Mutating a nanobody against Arthrobacter HPr

A valine near the N terminus of the Arthrobacter phosphocarrier protein HPr marked the spot where the framework, CDR2 and CDR3 of a designed nanobody all met their target. It sat on a β-strand, beside a helix that supplied much of the remaining site. All structures and outcomes here came from model predictions, and none was measured in an experiment.

Target sequence: MEVSVVVANPRGVHAMLAVRIAAIADGFSGRVFLRLASDPNHSVDASQVTSILSLGAGTDEVVTISCDGPGAEKTVAALVAVLTDVD

Starting nanobody: DVQLVESGGGLVQPGGSLRLSCAASGRTFSDYAMGWFRQAPGKEREFVVAISSSGIRVDAVSLEGRFTISRDNAKNTVYLQINSLRPEDTAVYYCASPERPRNNVTPDIGDYDYWGQGTLVTVSS

In silico complex, binder last:
């Protein structure tokens, strides 16, 4: 499953969101990748906080989530909820 | 009580556009997320786009931004604008909504409880 979502948080994907993203990705049996739609060649492993932060995803930027395998839809739904959280 | 009714489907040529509508009744529409799904012949129903109560969107990347969801809460209606239609877009299009109010949007088909009857879009040469 691959979906795009706009980052809603005024601070972008800051450290607390990155921690929540990594926890969700770590609970999935497969791999989860994030990238900016504006930088399709820089995809990061969503299970690692430092990798998530390296995206530099700011407010109003489009993030693409790639997640395949059993339970991918529930995992992506949880990640969308974090990426759209405004605190 | 809750009813969703899709309309606007039809036969179009490749490269054309359609605007689908989904009229909602039986509850306060503005409190709920709304989604569009589609089912092509011989395939499973798949996620297209969704919009939260606050207007936040999630889009299927495979559709390359050709599908735009919008909502008009005053009319209890959600829309799907489909541009640059291709033969592979031929499907029955369904609107759907969760049972509970949600601030977030979801691409997970299992989170949707109410479904319309669908409207057929046929793209032929």

Positions are numbered sequentially along each chain, without an antibody numbering scheme. Every mutation was in the nanobody, and each mutant was compared with the parent sequence, the best design up to that point.

The first mutant, I109L, changed a CDR3 isoleucine that only grazed target E73. Predicted affinity fell. Leucine made no steady contact with HPr, though losing so faint a touch hardly explained the drop.

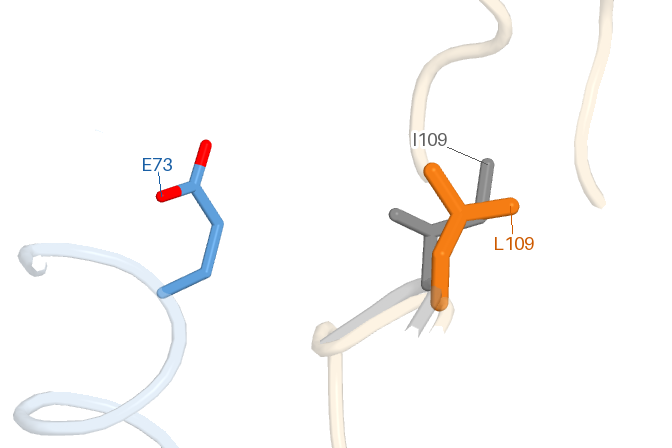
I109L near target E73, with the old side chain in gray, the new one in orange and target residues in blue. Only one of the repeated predictions is pictured each time, with dashes for its possible hydrogen bonds; some don't hold up in repeat predictions, and the text doesn't count them.

I56M/D59T altered CDR2, where I56 packed against target T84 and D59 formed a backbone-to-backbone hydrogen bond with target S4. The pair was predicted to be neutral. Methionine reached A8 as well as T84, and threonine kept the backbone bond. Nanobody E64 gained a hydrogen bond to S4 while nanobody V61 stopped packing on it, so gains and losses may have cancelled.

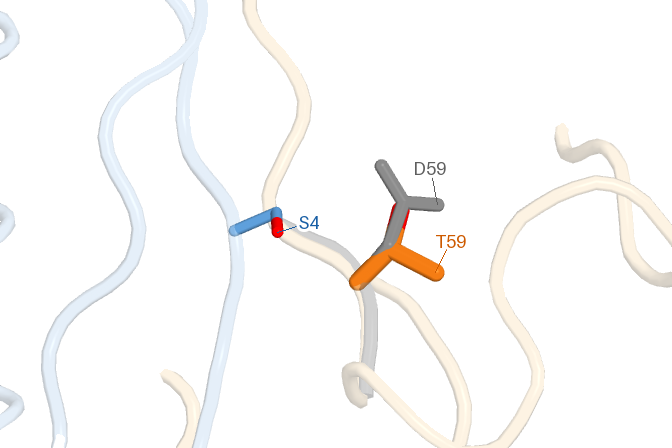
D59T beside target S4.

T106S removed a methyl group from a CDR3 residue that brushed target A77. The modelled interaction got stronger, and this mutant became the parent sequence. Serine touched A77 just as lightly, so the contacts offered no explanation. An unbranched side chain may have suited the loop's shape better.

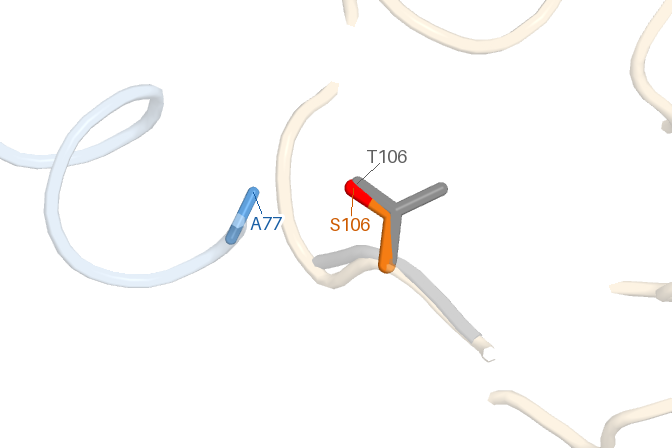
T106S beside target A77.

I109A shortened the isoleucine at the edge of target E73. Predicted affinity held about steady. Alanine had no lasting target contact, suggesting that the touch was dispensable and that leucine's cost had some other source.

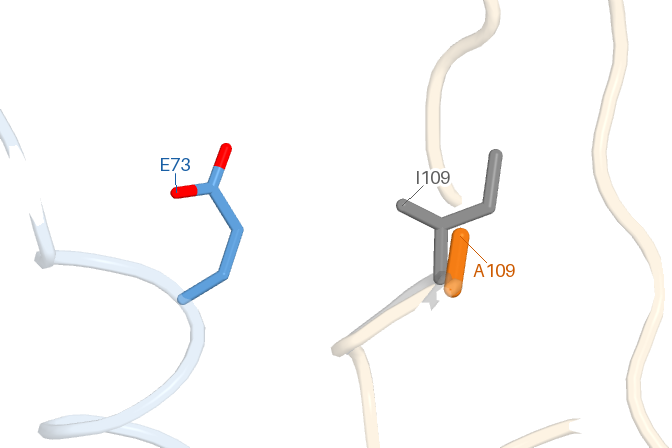
I109A near target E73.

D59A removed the carboxylate from the residue hydrogen-bonded to target S4. It was predicted to be neutral. The bond survived, as it had with threonine, which made sense for an interaction between main-chain atoms.

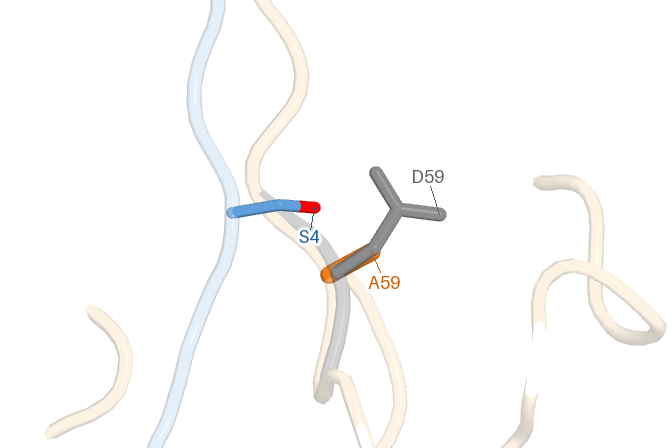
D59A beside target S4.

R57V/P107F combined changes in two loops. CDR2's R57 skimmed target S4, V5 and V6, while CDR3's P107 nestled against target M1, V3, V76 and A77. Predicted affinity fell sharply, and the model could not place the nanobody with confidence. Phenylalanine may have been too large for the proline's niche, but the arginine's loss could also have contributed.

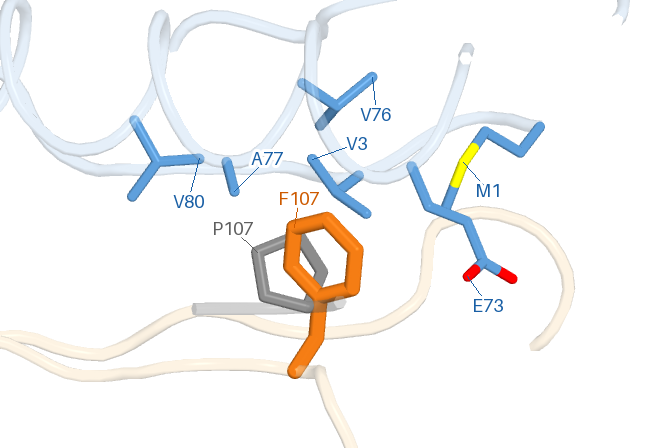
P107F among target M1, V3, V76, A77 and V80.

D111A replaced a CDR3 aspartate that made only glancing contact with target A77. This mutant was predicted to bind more weakly. Alanine had no steady contact with HPr. So small a change at the interface left the result unexplained, unless the aspartate helped shape the loop.

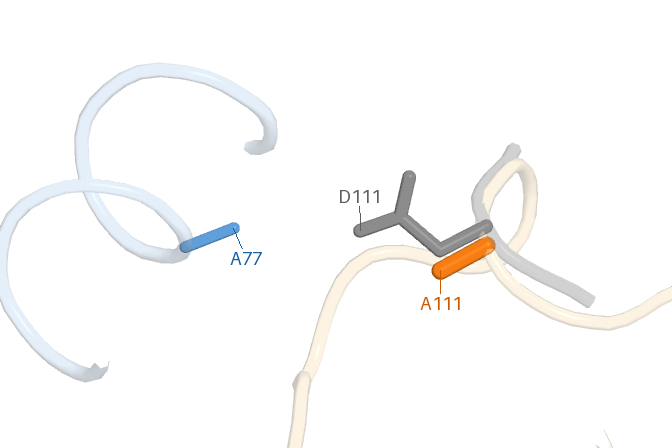
D111A near target A77.

V105M/D108V changed two CDR3 residues. V105 grazed target V80, and D108 formed a salt bridge with target K74 while pressing against the like-charged E73. The modelled interaction got weaker. Methionine packed on T84, and valine kept the E73 contact without the salt bridge. Nanobody I56 gained target A8, and P107 lost target V76. The missing charge pair or a shifted loop might have been responsible, but the two mutations could not be separated.

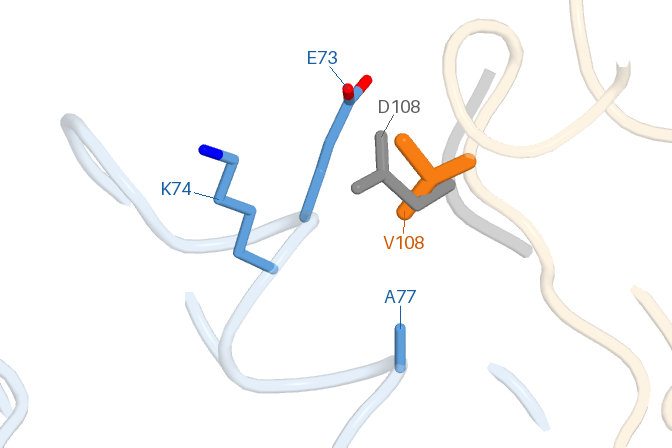
D108V beside target E73, K74 and A77.

D108P/I109K replaced that same salt-bridging aspartate along with the isoleucine that brushed target E73. The combination was predicted to be strongly deleterious. No reliable binding pose emerged. A second proline directly after P107 could have distorted the loop, though the lysine's part was unknown.

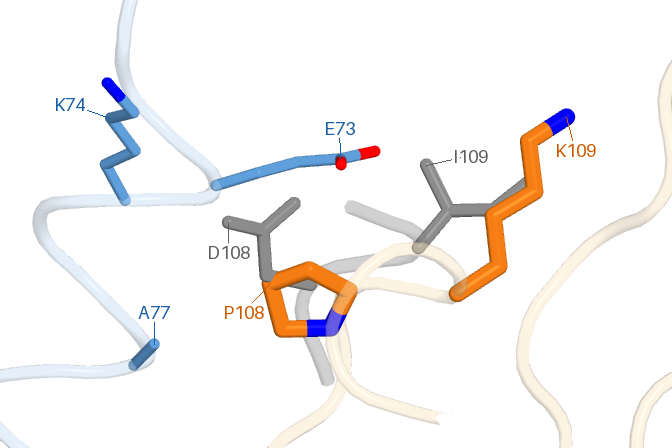
D108P/I109K near target E73, K74 and A77.

I56T put a smaller, polar side chain in place of the isoleucine resting on target T84. Predicted affinity fell. Threonine still packed there, and nanobody N104 even gained a hydrogen bond to T84. Since the earlier methionine-containing mutant had held its ground, this position probably favored a larger nonpolar surface.

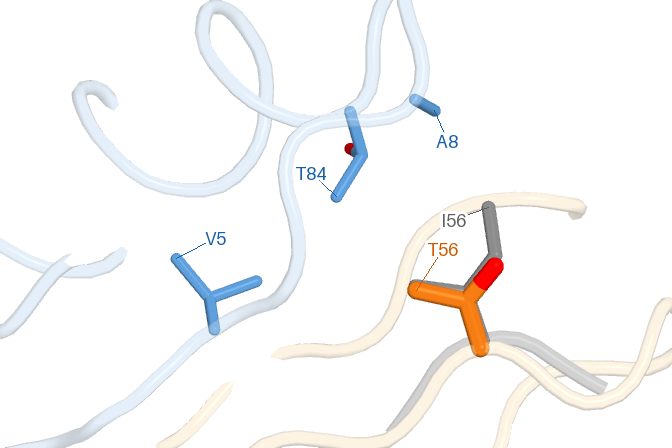
I56T with target V5, A8 and T84.

P107L changed only the proline lodged against target M1, V3, V76 and A77. The mutant was predicted to bind far more weakly, and its position on HPr became uncertain. Leucine is hydrophobic too, so the proline's compact shape or its restraint on the backbone likely mattered.

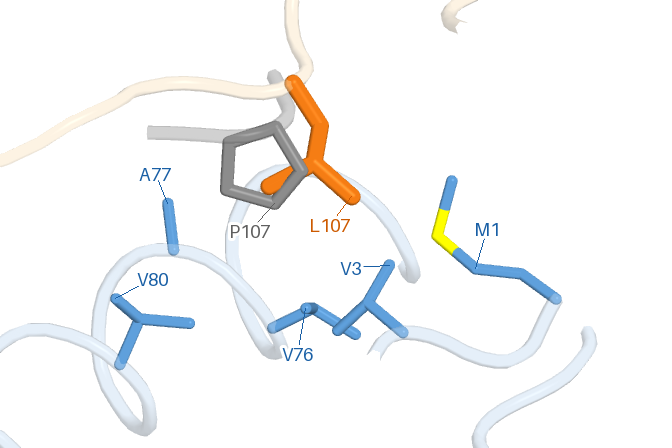
P107L among target M1, V3, V76, A77 and V80.

P107I placed a β-branched residue in the same hydrophobic niche. This was predicted to be deleterious, though less so than leucine. Isoleucine kept M1, V76 and A77 and traded V3 for V80. Nanobody F47 and V58 also lost target V3, and D108 stopped packing on target E73. New contacts appeared from nanobody I56 to target A8, with hydrogen bonds from N103 to target D87 and from N104 to the backbone of target A81. The bulkier residue seemed to have shifted the nanobody away from V3, at a cost these additions did not repay.

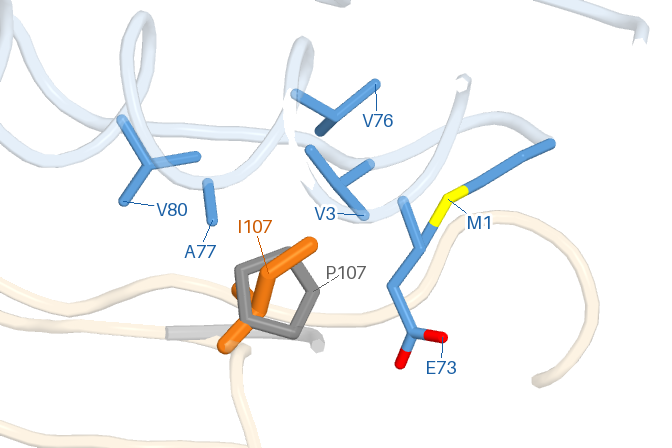
P107I among target M1, V3, V76, A77 and V80.

V58L lengthened a CDR2 side chain that packed on target V3, V5 and V80. Predicted affinity rose, and the mutation was carried forward. Leucine touched the same valines, while nanobody V61 no longer packed on target S4. The extra carbon probably filled the hydrophobic space between strand and helix more completely.

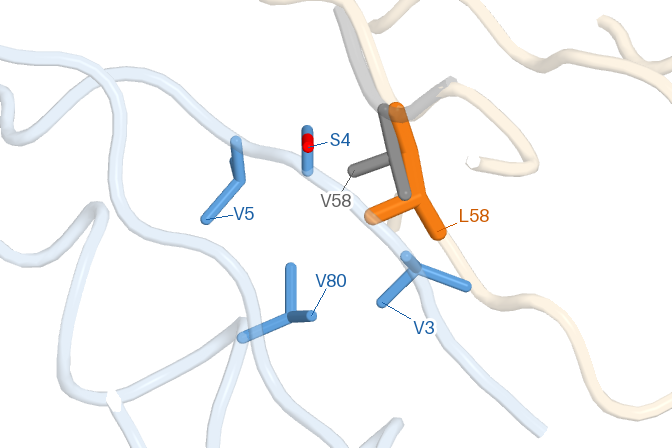
V58L with target V3, S4, V5 and V80.

I56T/P107D made two nonpolar contacts polar. I56 lay on target T84, and P107 now packed on target M1, V76 and A77. The modelled interaction got much weaker, with no dependable pose. I56T had already been unfavorable alone, and a carboxylate in the proline's oily niche plausibly added to the damage.

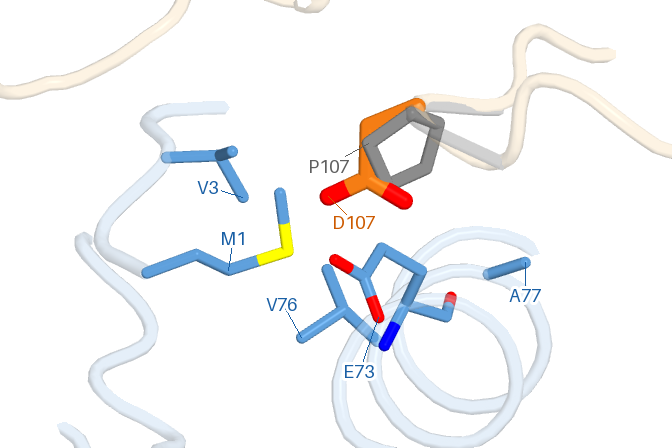
P107D laid onto the parent sequence's pose, with target M1, V3, E73, V76 and A77.

S106V swapped the serine skimming target A77 for a branched, nonpolar residue. Predicted affinity dropped steeply, and the model found no convincing placement. With serine ahead of threonine and valine far behind, the position appeared to prefer both small size and a hydroxyl.

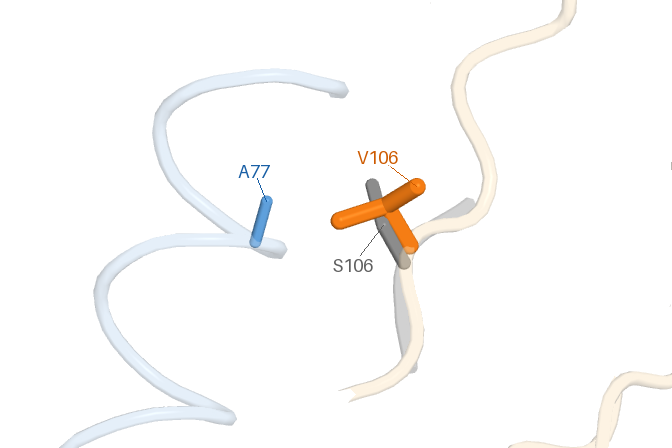
S106V beside target A77.

N104S shortened a CDR3 asparagine that had no steady target contact in this parent sequence. It was predicted to be neutral. Serine packed on target A81 and hydrogen-bonded to its backbone, but a bond like this may gain little over the bonds to water that it replaces.

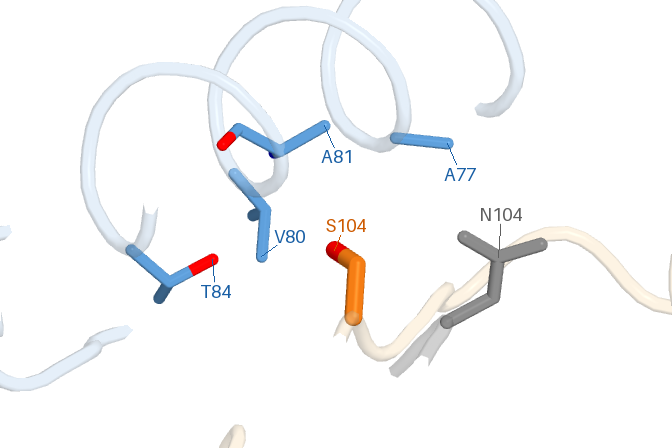
N104S with target A77, V80, A81 and T84.

N103R introduced a long, positive side chain at another CDR3 position without steady target contact. Predicted affinity was essentially unchanged. Arginine likewise found no lasting partner and may simply have faced solvent. Nanobody N104 gained a hydrogen bond to target T84, to no evident benefit.

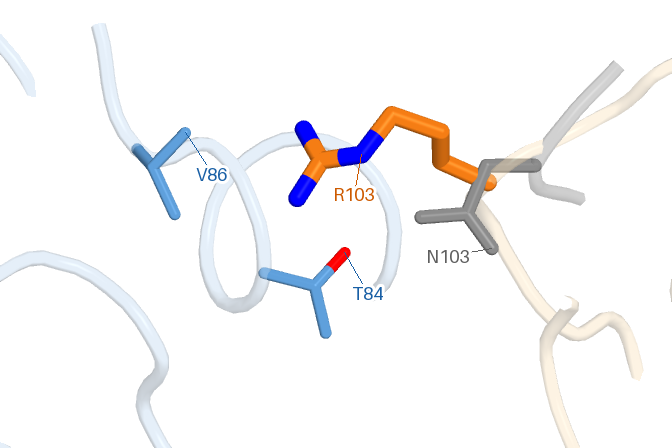
N103R near target T84 and V86.

V105P/D108Y replaced the valine grazing target V80 and the aspartate packed on target E73, which in this parent sequence lacked its earlier salt bridge. The mutant was predicted to bind more tightly and became the parent sequence. Proline packed on V80, and tyrosine lay against both E73 and K74. Proline may have stiffened the loop while the ring covered the nonpolar stems of those charged side chains, but neither mutation was tested alone.

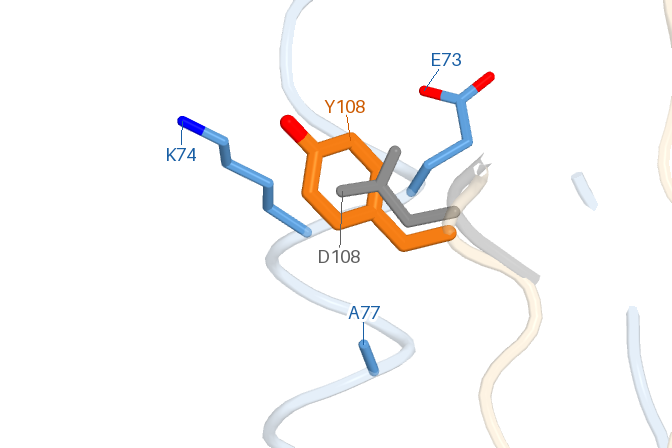
D108Y beside target E73, K74 and A77.

That mutant was the best design overall. It carried V58L/V105P/T106S/D108Y, had a confidently modelled interface and was predicted to bind far more tightly than the starting nanobody.

Final nanobody: DVQLVESGGGLVQPGGSLRLSCAASGRTFSDYAMGWFRQAPGKEREFVVAISSSGIRLDAVSLEGRFTISRDNAKNTVYLQINSLRPEDTAVYYCASPERPRNNPSPYIGDYDYWGQGTLVTVSS

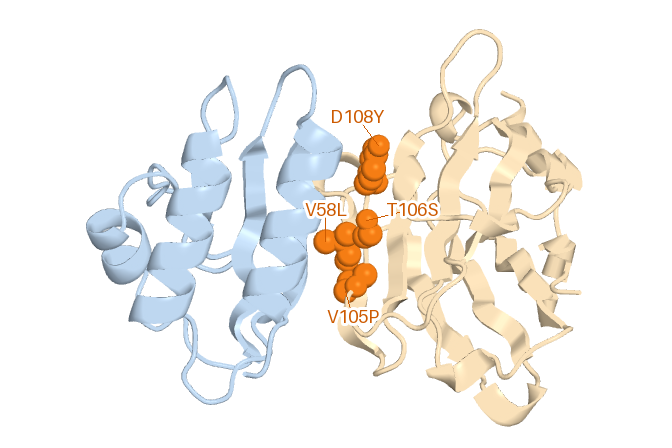
The final complex, with HPr in pale blue, the nanobody in pale orange and side chains that differ from the start as orange spheres.

On this target, the predictions favored well-fitted hydrophobic packing between the strand and the helix. That meant leucine at nanobody position 58 against target V3, V5 and V80, proline at 107 against target M1, V76 and A77, and a sizeable nonpolar residue at 56 against target T84. Framework F47 and V61 also covered V3. Along the strand edge, nanobody 59 and 61 made backbone hydrogen bonds to target S4 and E2, and the side chain at 59 mattered little.

In CDR3, the predictions favored a small serine at 106, and proline at 105 together with tyrosine at 108 to cover target V80, E73 and K74. They argued against replacing P107 with bulkier or charged residues, and against valine at 106, threonine at 56, leucine at 109 and alanine at 111. Extra hydrogen bonds from positions 103 and 104 came with no predicted gain.